A helical minibinder for an Acidobacteriota alpha/beta fold hydrolase

The site on this hydrolase poses a problem of mixed chemistry. An arginine-rich helix lies beside exposed aromatic rings and a set of loops bearing acidic groups. A binder must cover the nonpolar surfaces while offering partners to the charged and polar groups that it takes out of water.

Target sequence: MTPLVYLHGFASGPGGSKGTHCRRWAEARGLPFHAPDLNLPDFEHLTVTAQVEAVETLLAGLPPAVVVGSSLGGLVAAAVAHRGTALRGLILLAPAFGFSLRRLAGPRWAGYRRRGTMPTFHYARNAWTVLQRDLLEDLPAWRDDRTWHLSVPVAILHGRRDEAVPLAESEAFVAANPGADLRVVDDDHGLLDPASLAVLDGLLEAAFQG

Starting binder, 76 residues: MTLEEKLDELEKSLDEDPDMREVLENMTDDEDENYDKIYKVFIRILRKHGNFDAEESDVLFEIYLERVKKKRKKKR

Computed backbone of the complex, before any changes:
């Protein structure tokens, strides 16, 4: 039975609104559901490499899955597919393509580069902590995402009004992956309007119909 | 509504916050420490007024920080 896997975004956890929506969708249909905690190896020492490797390990123990990835979790999902994991399909929600380049340029991230640490609020923990240099040192390995050509089915849902991850990032991905199904909705980065969630449900239905 | 418009709605709360006033009045030559202090107060205020994820919060902070810089240049 094909599983559904949900991958959450930066400083978040598996129990956010989109993860809960995906869980309910799968449970209503009796489908296996997985939402790993990607604060790996712990949030303070987070790397995208550790996230990708953990997802690869999870998926290696499953039948080819449908993977939903939100924001940074979308980048991780694409990376896993790029590196050759067999997947039934990807559904990317405002995927954080260009994360490495955009974040390294921002004023807080410039301080992170100078000092090797960054005070960071963790939204799932509802608490302040300090990112160590691990993420900073890891990000250069992940800045080539615009060159990735994925061989699995890909759908992208992106808000027209997304000012956190520009729609242009998803448009660039589709230019490099012309078989990808880009759906643009009138929503922001959160993608929580009922109309946006209805589009997600349609993408899920299509992915499981094969 | 744009993130800049969302920040406009918060600007009175940001301007009138005693902790934010204190941080801005006591900025030093350590620009990174200044930004960390501003960011902590900013996040506290932002979270009182809505649900923003980490990506949106960083963009809002960048906009706010540019406004702070412009106000300080006018005082010179």

All structures and outcomes here are computed by structure prediction, with no laboratory measurement. Each mutant is compared with the parent, meaning the best design so far. Mutations are always in the binder, and the residues they contact are the target's.

1. E62N changes a glutamate in the binder's fourth helix that rests against the target's Pro107. The mutant scores above the starting design and becomes the parent. Asn62 only grazes Ala105, Gly106 and Pro107. Elsewhere, binder Glu55 gains a hydrogen bond to His189 and binder Asp58 loses its salt bridge to Arg103. A shorter, neutral side chain may suit this uncharged patch, though the contacts do not clearly explain the gain.

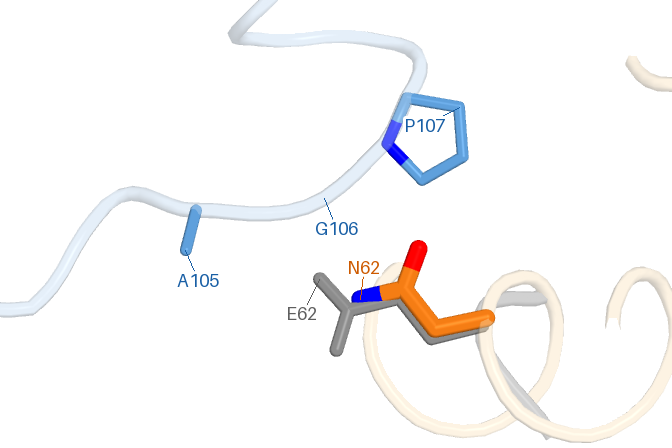
E62N beside target Ala105, Gly106 and Pro107, with the old side chain gray, the new one orange and target residues blue. The close-ups each come from a single predicted structure, whose polar contacts are dashed; some don't hold up in repeat predictions, and the text doesn't count them.

2. Y39H replaces a tyrosine in the third helix that hydrogen-bonds to the target's Arg108 and packs against Arg108 and Trp128. The result is a large predicted loss. The binder adopts a different pose, in which His39 hydrogen-bonds to Tyr123 instead. In these surroundings, the smaller ring apparently cannot hold the original arrangement.

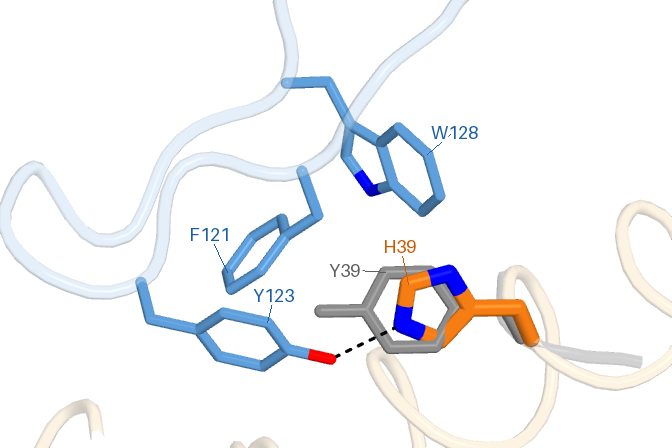
Y39H with target Phe121, Tyr123 and Trp128, the parent superposed on the mutant's pose.

3. K40L, F52L, E55Q and F61W come together. In the parent, Lys40 lies against the target's Trp128, Phe52 brushes Tyr123, Glu55 hydrogen-bonds to Ser71 and His189, and Phe61 packs against Arg108. The mutant scores far below the parent and cannot be placed reliably on the target. Neutralizing Glu55 could weaken its hydrogen bonds, and tryptophan could crowd Arg108, but the effects cannot be separated.

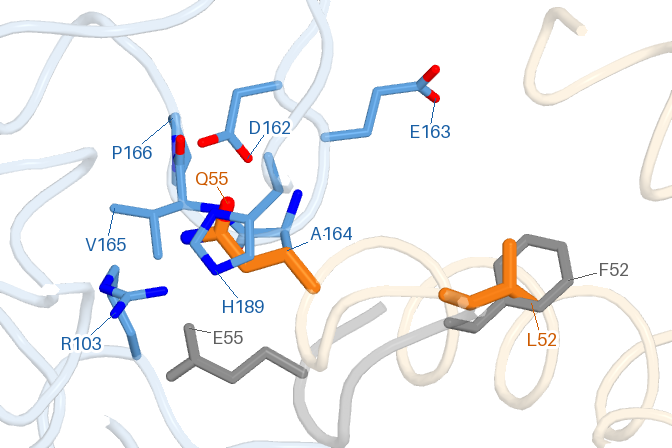
E55Q and F52L superposed on the parent's pose, near target Arg103, Asp162 to Pro166, and His189.

4. E4K, Y39F, L65V and K71A alter two residues with no lasting target contact, Glu4 and Lys71, along with Tyr39 at the target's Arg108 and Trp128, and Leu65 at Pro107. The mutant scores level with the parent, which is retained. Phe39 keeps the packing without the hydrogen bond, Val65 and Lys4 lightly touch Pro107 and Glu163 respectively, and Ala71 stays clear. The tyrosine hydroxyl seems dispensable in this combination.

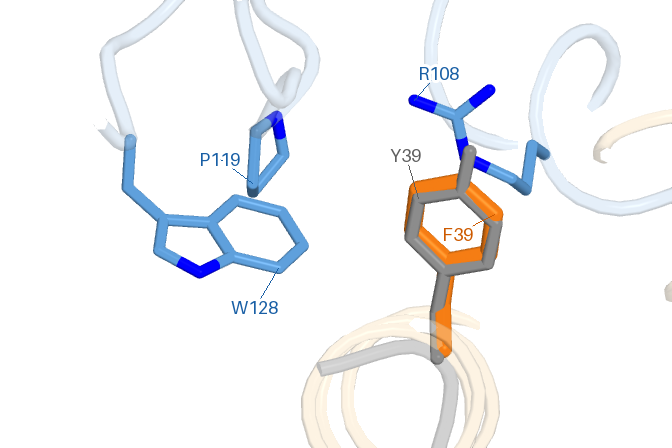
Y39F with target Arg108, Pro119 and Trp128.

5. Y35I, Y39H, L65V and R72M are combined. Tyr35 and Leu65 both lean on the target's Pro107, Tyr39 engages Arg108 and Trp128, and Arg72 has no steady partner. This mutant is a better predicted binder, and all four mutations pass into the new parent. Ile35 packs against both Pro107 and Arg108, Val65 meets Pro107, and Met72 remains out of contact. His39 now keeps the tyrosine's packing and its hydrogen bond to Arg108, unlike in mutant 2. Isoleucine, one helical turn away, may help seat the smaller ring, but no single mutation can be credited.

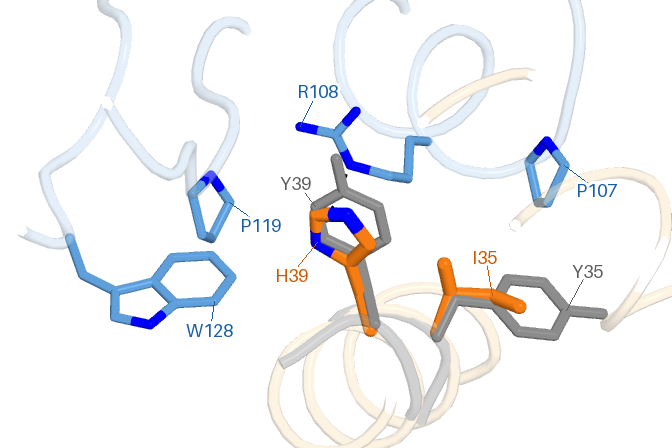
Y39H and Y35I with target Pro107, Arg108, Pro119 and Trp128.

6. E56Q removes the charge from a glutamate that packs against the target's His189, close to the like-charged Asp188. The prediction is essentially unchanged, and the parent stays. Gln56 still lies against His189. Binder Val59 gains packing on Ala164, while binder Asn62 loses a hydrogen bond that it makes in the parent to the Ala105 backbone. Any repulsion from Asp188 may be mild, or its relief may be offset by these shifts.

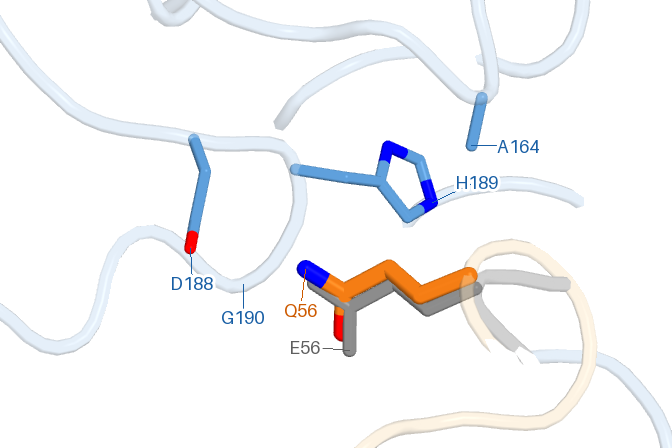
E56Q with target Ala164, Asp188, His189 and Gly190.

7. M1I, D53A, A54H and D58P are made at once. Met1 skims the target's Arg161, and Asp53 skims Tyr123 and His189. Ala54 fits against Phe10 and Tyr123, while Asp58 forms a salt bridge with Arg108 and a hydrogen bond with Trp109. The combination is expected to hurt greatly, and no dependable pose emerges. Histidine may be too large for the alanine's space, and proline both removes a carboxylate and tends to disrupt a helix.

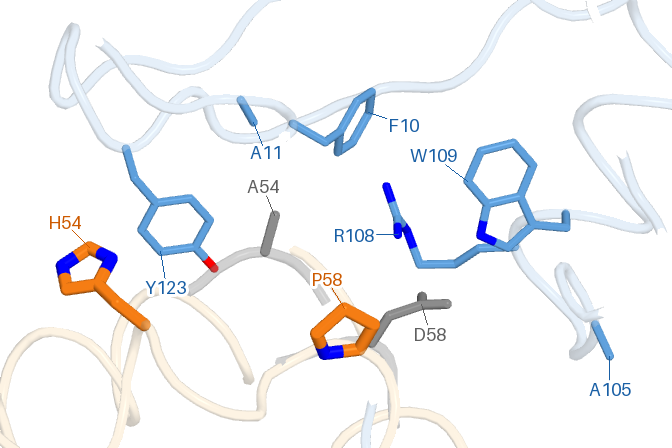
A54H and D58P superposed on the parent's pose, near target Phe10, Ala11, Ala105, Arg108, Trp109 and Tyr123.

8. H39D, A54R, E56Y and F61W all fall within the interface. His39 contacts the target's Arg108 and Trp128, Ala54 contacts Phe10 and Tyr123, Glu56 contacts His189, and Phe61 contacts Arg108. The mutant is a far poorer predicted binder, with its placement left uncertain. Three side chains grow along one helix, so crowding is plausible, and aspartate offers no ring to lay against Trp128.

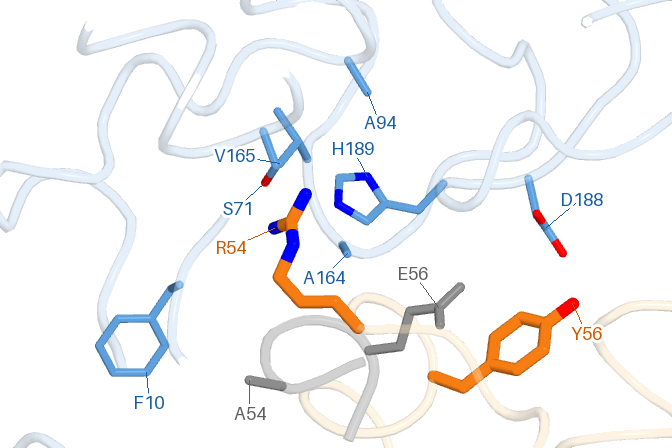
E56Y and A54R superposed on the parent's pose, near target Phe10, Ser71, Ala94, Ala164, Val165, Asp188 and His189.

9. E56F puts an aromatic ring in place of the glutamate beside the target's His189 and Asp188. It scores below the parent. Phe56 gives up the packing on His189 and makes only glancing contact with Ala164. Binder Lys6 also loses its salt bridge to Asp188, and binder Asn62 its bond to Ala105. Since glutamine is tolerated here, the likely trouble is the ring's bulk or nonpolar character rather than the missing charge.

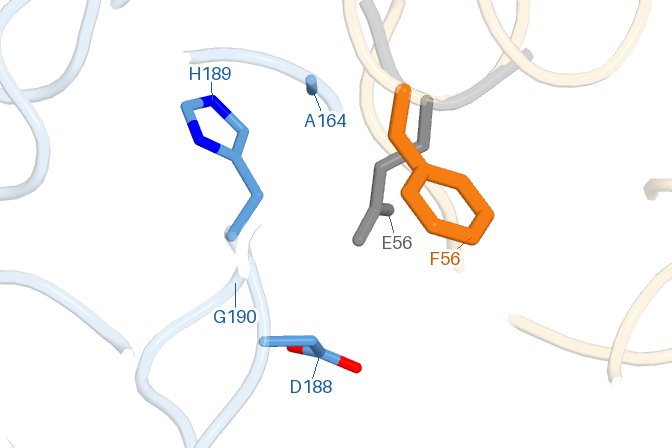
E56F with target Ala164, Asp188, His189 and Gly190.

10. M1Q changes the binder's first residue, which just reaches the target's Arg161. There is no appreciable predicted gain or loss, and the mutation is not kept. Gln1 makes the same faint contact, and binder Val59 gains packing on Ala164. The end of the chain is probably too loosely engaged for this exchange to matter.

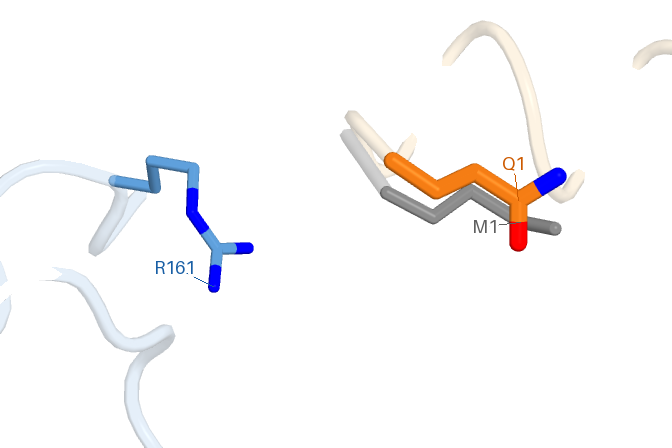
M1Q with target Arg161.

11. D36N converts to an amide the third-helix aspartate that forms a salt bridge with the target's Arg115 and packs against Pro119. A large predicted loss follows. Asn36 still meets Pro119, but the salt bridge is gone, as is the bond from binder Asn62 to Ala105. Binder Asp30 pairs with Arg115 instead, without making up the deficit. Because the two side chains are nearly the same shape, the result points to a need for negative charge at this exact spot.

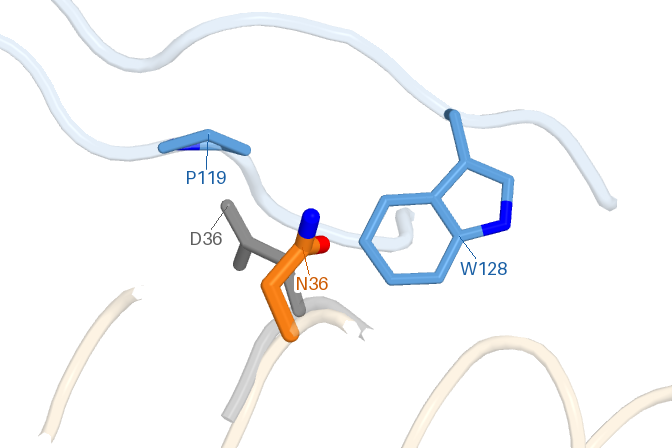
D36N with target Pro119 and Trp128, the parent superposed on the mutant's pose.

12. D32E, I43M, F52Y and V59R are introduced together. Asp32 pairs with the target's Arg114 and Arg115, and Ile43 packs against Phe121 and Trp128. Phe52 only brushes Tyr123, as Val59 does Glu163 and Ala164. The mutant scores far below the parent. Glu32 keeps the salt bridges and reaches Gly111, Met43 adds Tyr123, Tyr52 stays marginal, and Arg59 hydrogen-bonds to the backbone of Glu163 and Ala164. However, binder Glu55, Asp58 and Asn62 lose their hydrogen bonds to Ser71, Trp109 and Ala105 respectively, while the two acids pair with Arg103. The longer side chains may gain contacts by displacing the fourth helix.

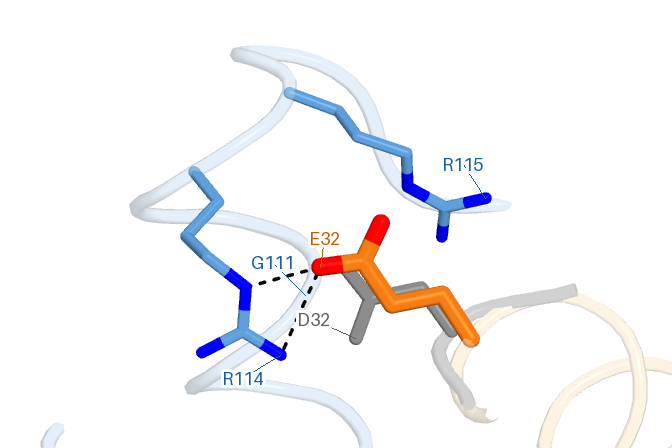
D32E with target Gly111, Arg114 and Arg115.

13. R47Y, E56V, S57V and D58K replace four polar residues. Arg47 lies on the target's Phe121 and hydrogen-bonds to Asn126, Glu56 rests on His189, Ser57 hydrogen-bonds to Tyr123, and Asp58 engages Arg108 and Trp109. The set is expected to hurt badly, and the prediction settles on no convincing pose. A positive charge facing Arg108 is a likely contributor, although the other changes also remove polar groups from the interface.

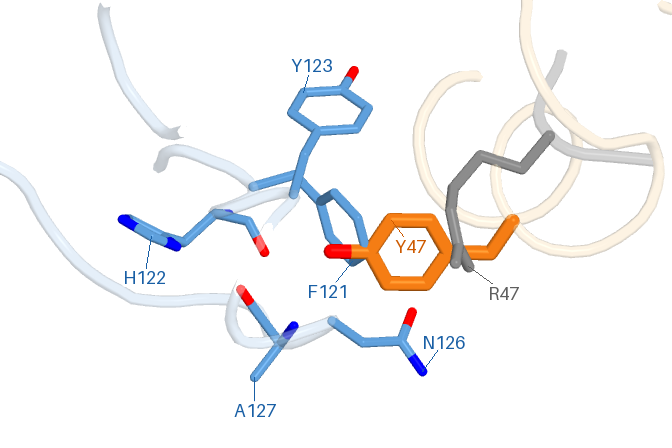
R47Y superposed on the parent's pose, near target Phe121, His122, Tyr123, Asn126 and Ala127.

14. M1Q, T2L and E4H alter residues that skirt the target's Arg161 or Glu163, and S57I replaces the serine bonded to Tyr123. The mutant is a much poorer predicted binder. Gln1 remains peripheral, Leu2 packs against Arg161 and Glu163, and His4 hydrogen-bonds to Glu163. Ile57 touches Tyr123 but cannot hydrogen-bond through its side chain. Binder Ala54 loses Phe10, binder Glu55 its bond to Ser71, and binder Asp32 its salt bridge to Arg115. Isoleucine may wedge its helix away from the target, though it is not tested alone.

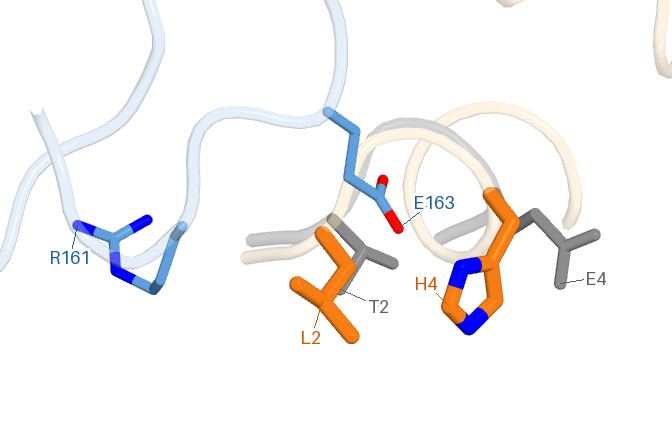
T2L and E4H with target Arg161 and Glu163.

15. M1Y, I43N, R47I and D58A are combined. Met1 is at the fringe by the target's Arg161, Ile43 covers Phe121 and Trp128, Arg47 meets Phe121 and Asn126, and Asp58 bonds to Arg108 and Trp109. The predicted loss is large, and no trustworthy complex forms in the model. The mutant offers a polar group to an aromatic patch and nonpolar groups to polar partners, and either mismatch could be responsible.

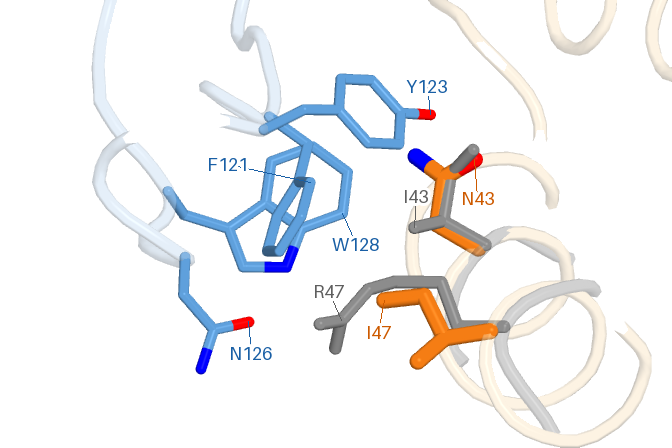
I43N and R47I superposed on the parent's pose, near target Phe121, Tyr123, Asn126 and Trp128.

16. T2Y enlarges a threonine that makes slight contact with the target's Glu163. The mutant scores about the same as the parent and is not adopted. Tyr2 packs against Arg161 and Glu163, and the backbone of binder Met1 hydrogen-bonds to Arg161. Binder Asp58 gains a salt bridge to Arg103 but loses its bond to Trp109, and binder Asn62 loses Ala105. Gains at the edge may simply balance losses nearer the center.

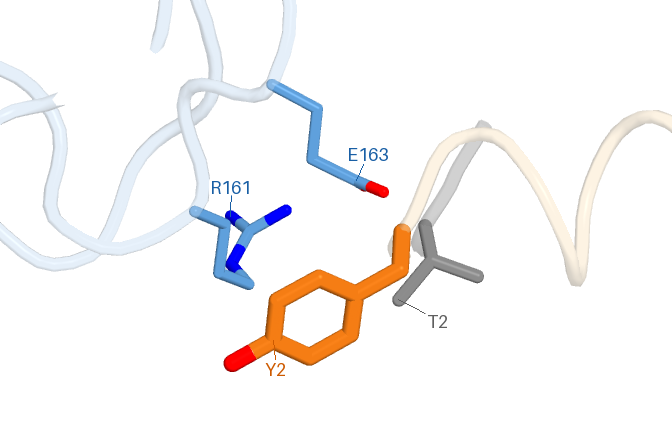
T2Y with target Arg161 and Glu163.

The best design is mutant 5, which carries Y35I, Y39H, E62N, L65V and R72M. It scores far above the starting binder, and its interface is predicted with confidence.

Final sequence: MTLEEKLDELEKSLDEDPDMREVLENMTDDEDENIDKIHKVFIRILRKHGNFDAEESDVLFNIYVERVKKKMKKKR

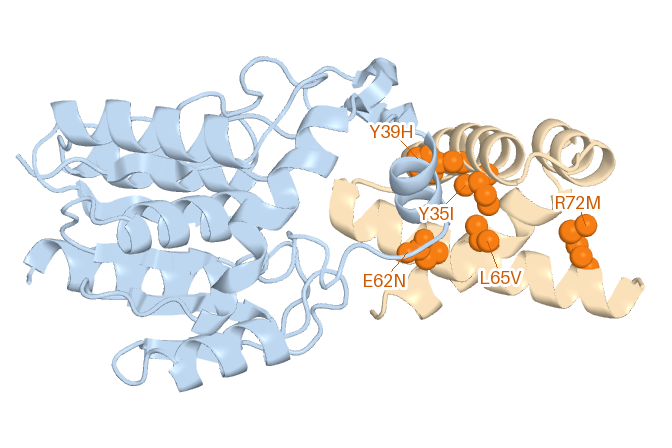
The final complex, with the target pale blue, the binder pale orange and side chains that differ from the start as orange spheres.

The predictions favor a binder that meets this target mainly with its third and fourth helices. Carboxylates at binder positions 32, 36 and 58 answer the target's Arg114, Arg115 and Arg108, with the clearest evidence at Asp36. Binder Ile35 and Val65 cover Pro107, Phe61 lies against Arg108, and the short, neutral Asn62 reaches the Ala105 backbone. Position 39 suits a ring against Arg108 and Trp128, though histidine succeeds only alongside the other changes in mutant 5.

Other preferences are less certain, because they rest on modelled contacts and combined mutations. Binder Lys40, Ile43 and Arg47 cover the target's Trp128 and Phe121. A small Ala54 fits against Phe10, Ser57 bonds to Tyr123, and Glu55 bonds to Ser71 and His189. In the first helix, Leu3 meets Glu163 and Lys6 pairs with Asp188.

The predictions disfavor neutralizing Asp36, placing phenylalanine at position 56, where glutamate or glutamine serves, and making combined changes that add bulk or remove polar partners along positions 54 to 58. Extra contacts at the binder's amino terminus bring no predicted gain in the mutants tried.